# Reshaping a minibinder for a bacterial acetyltransferase

The target is a bacterial [ribosomal protein bS18]-alanine N-acetyltransferase, or one domain of it: MTTGDIDAILGLEQAIFSHPWTEGILRDELAGRRRTYLVAEEGGEIVGYGGVMIVAEDAHITNLAVARAARGRGVATRLFLDLAEGALDDGAEHLTLEVRFSNLDARRLYSRFGFAPVGIRKAYYVDEDALIMWVTDAAGSDYRARLAAIREGLQ

The starting design is an 88-residue minibinder: EEFRVDIEVEDSDGRRVRAYALVYIELDDGGDEVVVIQFYLAESDEFLGEFIFWGEIDEDFILRRLRSIAAILVRDHRLSERGRRDRR

Predicted complex (target, then binder):
Amino acid sequence: MTTGDIDAILGLEQAIFSHPWTEGILRDELAGRRRTYLVAEEGGEIVGYGGVMIVAEDAHITNLAVARAARGRGVATRLFLDLAEGALDDGAEHLTLEVRFSNLDARRLYSRFGFAPVGIRKAYYVDEDALIMWVTDAAGSDYRARLAAIREGLQ
Amino acid sequence: EEFRVDIEVEDSDGRRVRAYALVYIELDDGGDEVVVIQFYLAESDEFLGEFIFWGEIDEDFILRRLRSIAAILVRDHRLSERGRRDRR
Repeated sequence: MTTGDIDAILGLEQAIFSHPWTEGILRDELAGRRRTYLVAEEGGEIVGYGGVMIVAEDAHITNLAVARAARGRGVATRLFLDLAEGALDDGAEHLTLEVRFSNLDARRLYSRFGFAPVGIRKAYYVDEDALIMWVTDAAGSDYRARLAAIREGLQ
Repeated sequence: EEFRVDIEVEDSDGRRVRAYALVYIELDDGGDEVVVIQFYLAESDEFLGEFIFWGEIDEDFILRRLRSIAAILVRDHRLSERGRRDRR
């Protein structure tokens, strides 16, 4: 993701979220330390984006968003694979994220990636607590094989 | 059973931010132990967030993650001053 992508990302934010990021927030996130943001493109159009923040050996997946019209085609899976593999290549040994309890599709996706529920973060969302999910010991060959198998399942 | 852990992290601009965590064990409604962790900014005692971890994750593993968690909370605190949004 580059600064040239900002207008497209703001468009996705406004279409997907009730409280989208402003341009200023997005620019600050792209400029922030230890952060990686990726975009997914189809036919030259940005249809999704995701982000990770690495602190020491922990990779925190901070964002994953896919345009409604592009859902159901493996875009989120591809983004997550690239975020996870990039974080592991950068030295992360653990992966973590927060997700709404009610977002069953996302929870199912993260379970495929080996995330297990471990707790809650109180009042993280306006209207509900967040489910905390972790992959521990993600640096090993077993986890890399899991990611490779998921990638092979994409067409 | 309550104890304090002092933590220093870097914000998005590379500035040092001091925080602390209050860590304690409680029983949930089913009688199982959970680890409760409350994070605060050290300078102002402003609340950053509360985490409750269930017994399937190792307590020592979580305690070794406090700096990483605090860094995310400092980021999220600054974002909440600008608005919140859903994660996927």

The binder's fourth strand pairs with the target backbone between Val118 and Lys122, its helix crosses the target's sheet, and its tail reaches toward Trp21 and Tyr124. All structures and outcomes here are predictions from computation, with no experiment behind them.

Each mutant is built on and compared with the baseline, the best design so far. Changes are always to the binder, and three-letter names denote target residues unless marked otherwise.

## The tail and its neighbors

Changing glutamate 10 to alanine, isoleucine 72 to valine and arginine 87 to tyrosine leaves predicted stability about the same. Valine keeps His60 but loses Met53, while tyrosine gives up hydrogen bonds to Thr62 and Tyr124. The starting design remains the baseline.

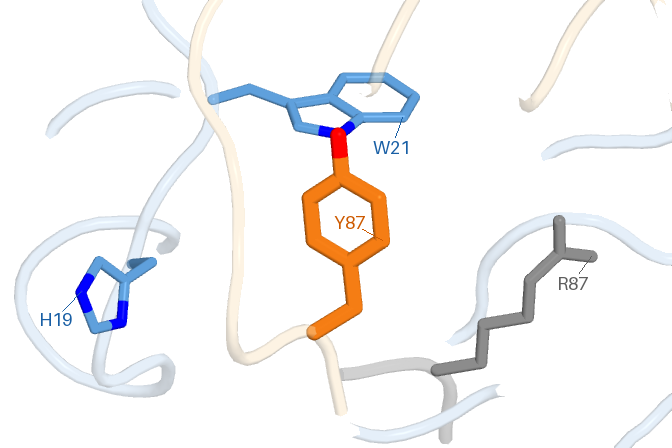
Arginine 87 to tyrosine near His19 and Trp21, with the old side chain gray, the new one orange and target residues blue. Here and below, any dashes link polar atoms that lie close in one sampled model; only those that persist from model to model count as bonds in the text.

A mutant with isoleucine 52 to asparagine, aspartate 86 to leucine and arginine 88 to valine ties in silico. The Arg100 salt bridge disappears, but position 52 still pairs with Ile120, a backbone interaction that many side chains can support.

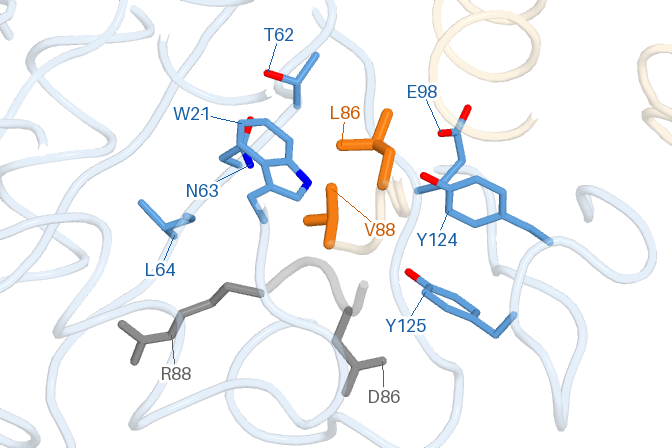
Arginine 88 to valine and aspartate 86 to leucine, with Trp21, Glu98 and Tyr124.

Together, arginine 65 to phenylalanine, arginine 84 to tyrosine and arginine 88 to isoleucine are predicted to destabilize the complex. The tail gains packing on Thr22, Ile25 and Trp21. Phenylalanine, however, cannot replace arginine's salt bridges to Glu57 and Asp58, a plausible cost.

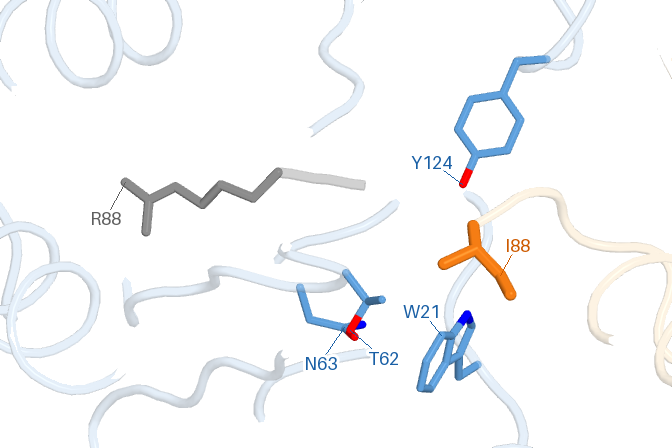
Arginine 88 to isoleucine, with Trp21, Thr62 and Tyr124.

Isoleucine 52 to aspartate, arginine 75 to histidine and arginine 88 to isoleucine make little difference in silico. Strand pairing survives, and histidine replaces the Glu29 salt bridge with a hydrogen bond while resting on Met53.

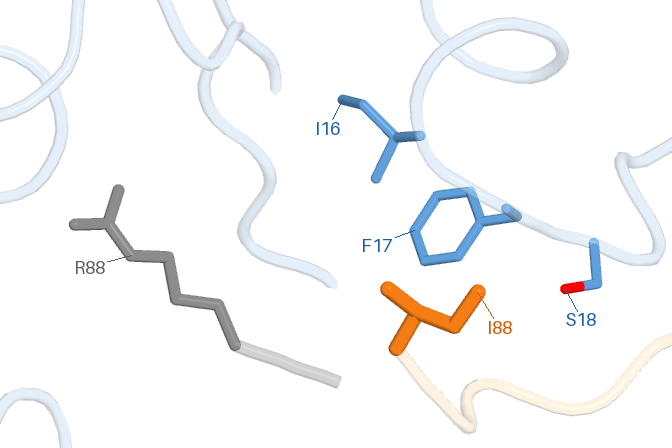
Arginine 88 to isoleucine, with Ile16, Phe17 and Ser18.

The mutant combining aspartate 13 to glutamate, isoleucine 52 to lysine, serine 68 to threonine and arginine 75 to lysine underperforms in silico. Lysine at 75 keeps Glu29 but loses Tyr37, as histidine did without evident cost. Threonine's loss of the His60 hydrogen bond may matter more.

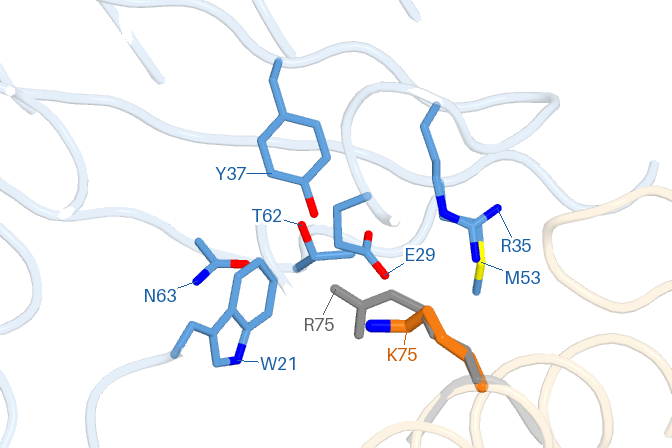
Arginine 75 to lysine, with Glu29, Tyr37 and Met53.

Phenylalanine 51 to leucine, aspartate 86 to proline, arginine 87 to glutamine and arginine 88 to leucine are predicted to stabilize the complex. Position 51 keeps its partners, while the tail rearranges. Proline lies against Tyr124 and Tyr125, glutamine hydrogen-bonds to Glu13, and leucine nestles against Ile61 through Leu64, where arginine was only loosely placed. Better tail packing is a likely explanation, and all these changes enter the baseline.

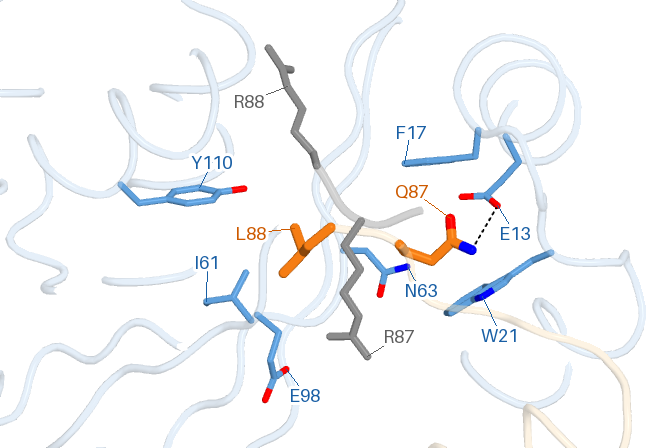
Arginine 88 to leucine and arginine 87 to glutamine, with Glu13, Phe17 and Ile61.

## The strand and the start of the helix

Phenylalanine 53 to leucine, phenylalanine 61 to methionine, arginine 65 to lysine and arginine 75 to glutamate underperform badly in silico. Losing the rings weakens packing on Val118, Ile132 and Trp134, and lysine holds Asp58 but not Glu57. Glutamate trades a Glu29 salt bridge for one with Arg35. The damage may be cumulative.

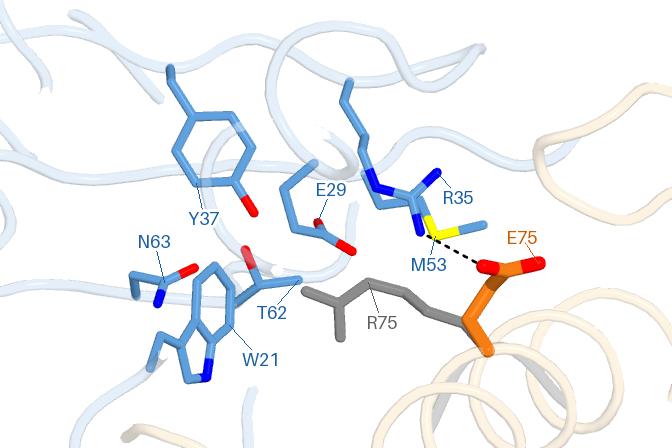
Arginine 75 to glutamate, with Glu29, Arg35 and Met53.

With leucine 51 to arginine, aspartate 76 to glutamine and arginine 85 to asparagine, the complex is predicted to be destabilized. The new arginine reaches Glu98 but sits near the positive Arg121, while glutamine reduces the Arg121 salt bridge to a hydrogen bond. Charge balance there probably suffers.

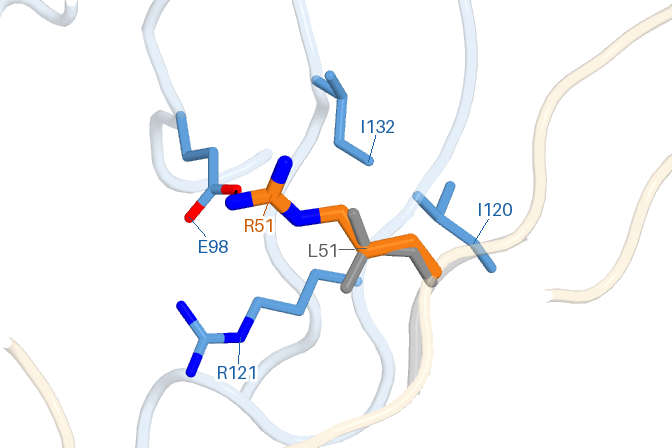
Leucine 51 to arginine, with Glu98, Arg121 and Ile132.

Arginine 65 to lysine, aspartate 76 to isoleucine and proline 86 to tryptophan are predicted to destabilize the complex strongly. Tryptophan finds packing on Trp21, Met53 and Thr62, but that apparently cannot offset the lost salt bridges to Glu57 and Arg121.

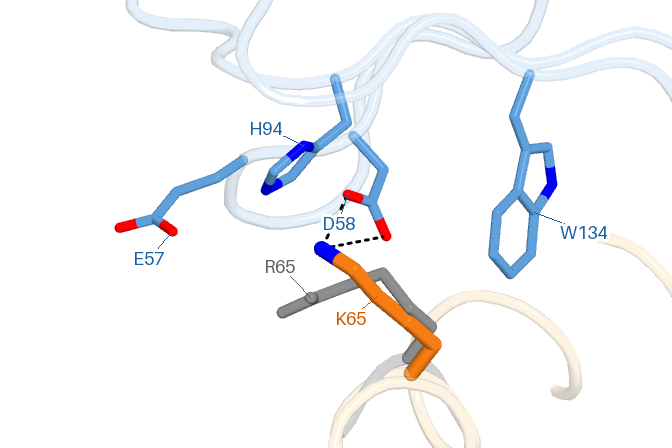
Arginine 65 to lysine, with Glu57, Asp58 and His94.

The mutant carrying leucine 51 to histidine, phenylalanine 61 to tryptophan and arginine 65 to isoleucine underperforms in silico. The larger ring leaves His94 and Trp134 and only grazes Thr136. Isoleucine forms no salt bridges, although binder Arg64 picks up Glu57.

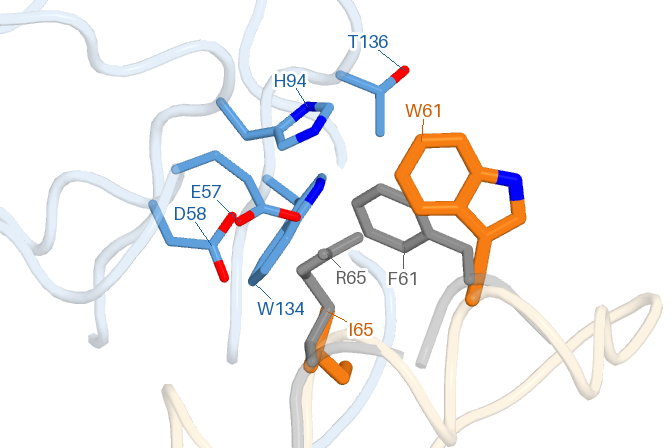
Arginine 65 to isoleucine and phenylalanine 61 to tryptophan, with Glu57, Asp58 and Trp134.

## Along the helix and into the loops

Tryptophan 54 to tyrosine, arginine 85 to glutamate and glutamine 87 to arginine leave the baseline essentially unmoved in silico. The tail gains salt bridges to Arg100 and Glu13, while the smaller ring loses Pro117 and Leu131. These effects may cancel.

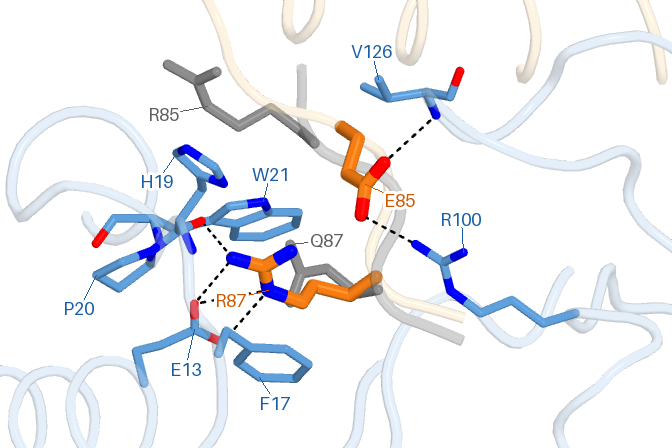
Glutamine 87 to arginine and arginine 85 to glutamate, with Glu13, Trp21 and Arg100.

Isoleucine 72 to arginine, leucine 79 to alanine and arginine 82 to phenylalanine are predicted to be roughly neutral. Arginine reaches Glu98 and Tyr124, which isoleucine could not. Meanwhile, alanine loosens contact with Ile25 and phenylalanine forfeits the Asp28 salt bridge, possibly masking a gain.

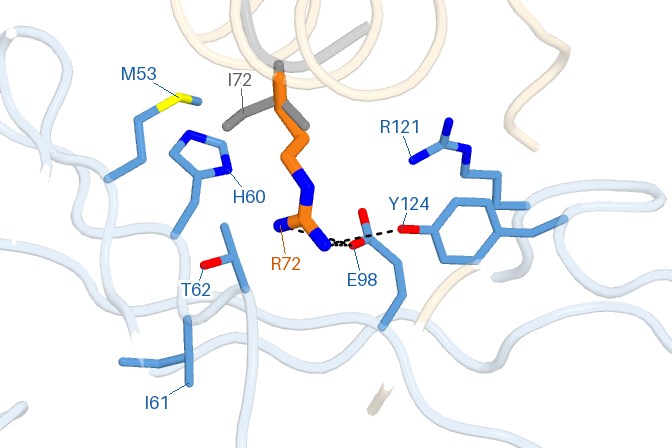
Isoleucine 72 to arginine, with Glu98, Arg121 and Tyr124.

A mutant with phenylalanine 3 to leucine, isoleucine 69 to leucine and isoleucine 72 to lysine outperforms the baseline in silico and replaces it. Lysine preserves packing on Met53 and His60 and adds a Glu98 salt bridge and a Tyr124 hydrogen bond, despite nearby Arg121. This resembles arginine, but with the Ile25 and Asp28 contacts intact. The leucines make little or no target contact, so lysine is the likeliest contributor, though it is not tested alone.

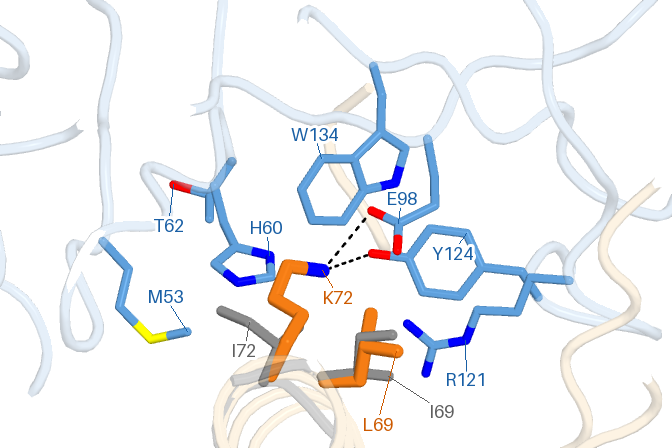
Isoleucine 72 to lysine and isoleucine 69 to leucine, with His60, Glu98 and Tyr124.

Arginine 65 to tyrosine, glutamine 87 to arginine and leucine 88 to methionine are predicted to destabilize the complex. Tyrosine exchanges the salt bridges to Glu57 and Asp58 for hydrogen bonds to Thr96 and Trp134. The tail also loosens, losing Glu13 and its packing on Ile61 and Thr62.

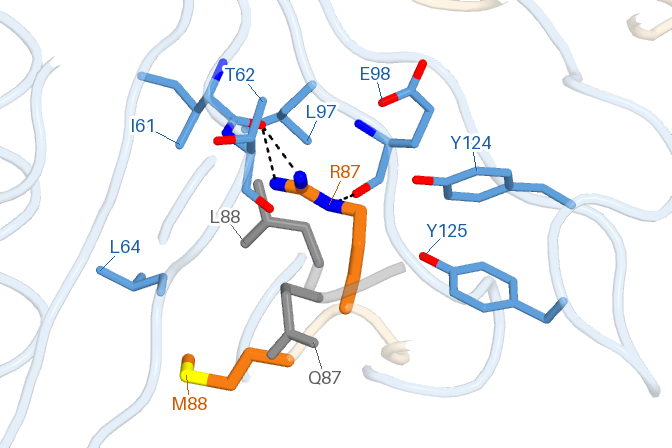
Leucine 88 to methionine and glutamine 87 to arginine, with Ile61, Thr62 and Leu64.

Little shifts in silico with glutamate 43 to alanine, arginine 75 to tryptophan and arginine 85 to glycine. Tryptophan spreads over Trp21, Arg35, Met53 and Thr62 and hydrogen-bonds to Glu29, suggesting that position 75 can do without a charge. The baseline stands.

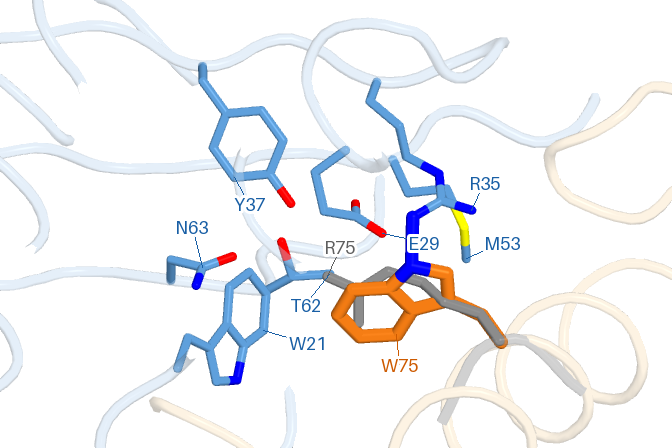
Arginine 75 to tryptophan, with Trp21, Glu29 and Met53.

## The paired strand edge

Glutamate 50 to aspartate, leucine 51 to proline, phenylalanine 61 to tyrosine and arginine 85 to histidine underperform severely in silico. The model cannot place this binder reliably, so its contacts offer no explanation. Proline lacks a backbone hydrogen-bond donor and may distort the strand.

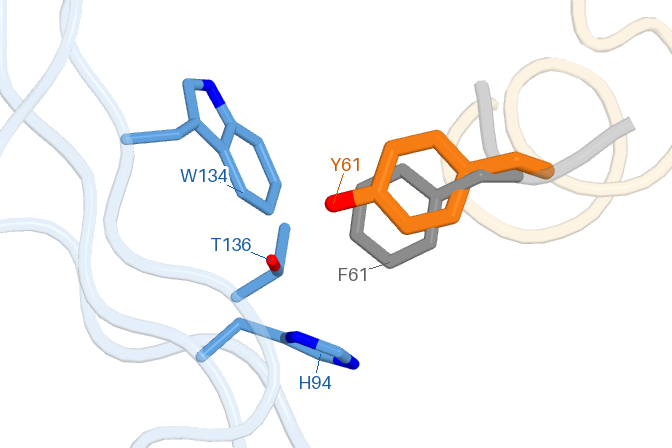
Phenylalanine 61 to tyrosine, with His94, Trp134 and Thr136.

Glutamate 50 to alanine, leucine 51 to phenylalanine, arginine 65 to methionine and glycine 83 to alanine are predicted to destabilize the complex greatly. Strand pairing persists, but methionine abandons Glu57 and Asp58, and binder Lys72 loses Thr62 and Tyr124. These losses may account for only part of the drop.

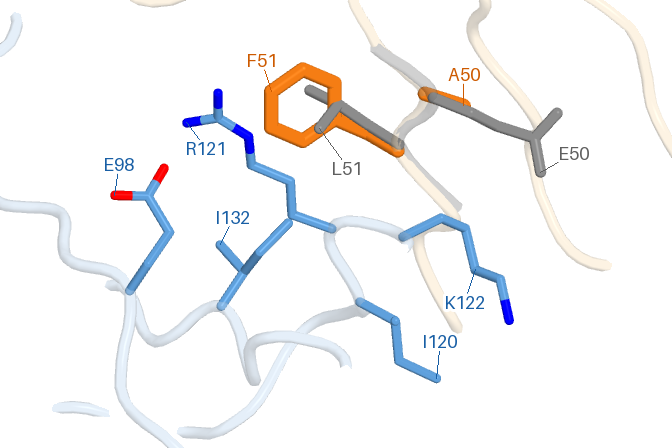
Leucine 51 to phenylalanine and glutamate 50 to alanine, with Arg121, Lys122 and Ile132.

Combining leucine 51 to tryptophan, tryptophan 54 to tyrosine and glutamine 87 to glycine gives a mutant that underperforms in silico. The bulky ring at 51 reaches Glu98, but neighboring binder Glu50 unpairs from Lys122, perhaps through crowding. Tyrosine loses Leu131, and glycine drops Glu13 and Phe17.

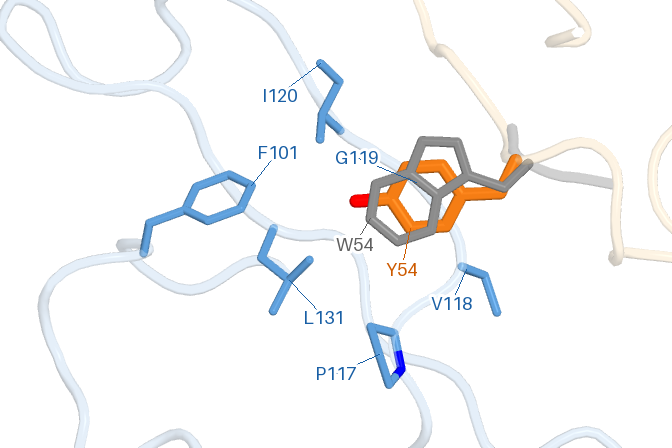
Tryptophan 54 to tyrosine, with Pro117, Val118 and Leu131.

## What the target wants

The best design carries binder Leu3, Leu51, Leu69, Lys72, Pro86, Gln87 and Leu88. It outperforms the starting design in silico, with a confidently modelled interface.

Its sequence is: EELRVDIEVEDSDGRRVRAYALVYIELDDGGDEVVVIQFYLAESDEFLGELIFWGEIDEDFILRRLRSLAAKLVRDHRLSERGRRPQL

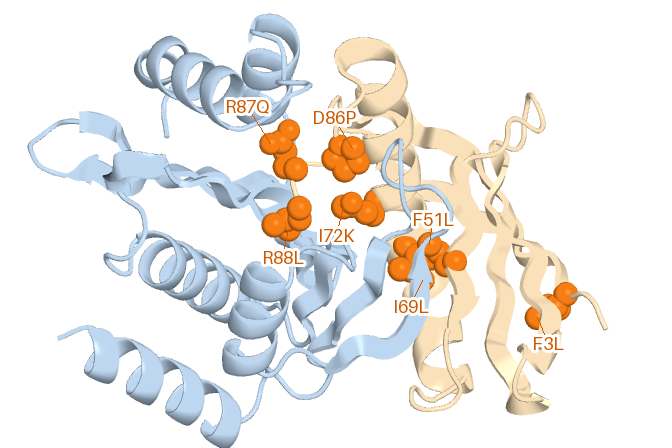
The final complex, with the target pale blue, the binder pale orange and side chains that differ from the start as orange spheres.

The predictions favor an intact strand pairing with Val118 through Lys122, with leucine at binder position 51 and aromatic rings at 53 and 54. Position 52 is more tolerant.

On the binder helix, they favor Phe61 against Trp134, Ser68 beside His60, and complementary charges: Arg65 for Glu57 and Asp58, Lys72 for Glu98, and Asp76 for Arg121. Position 75 accepts arginine, histidine or tryptophan near Glu29. In the tail, they favor proline against Tyr124 and Tyr125, a hydrogen-bond donor for Glu13, and leucine beside Ile61 and Leu64.

The changes to avoid are replacing binder Arg65, Phe61 or Asp76 and putting proline, arginine or a ring at 51. Every such mutant underperforms in silico, although each carries other changes that may share the blame.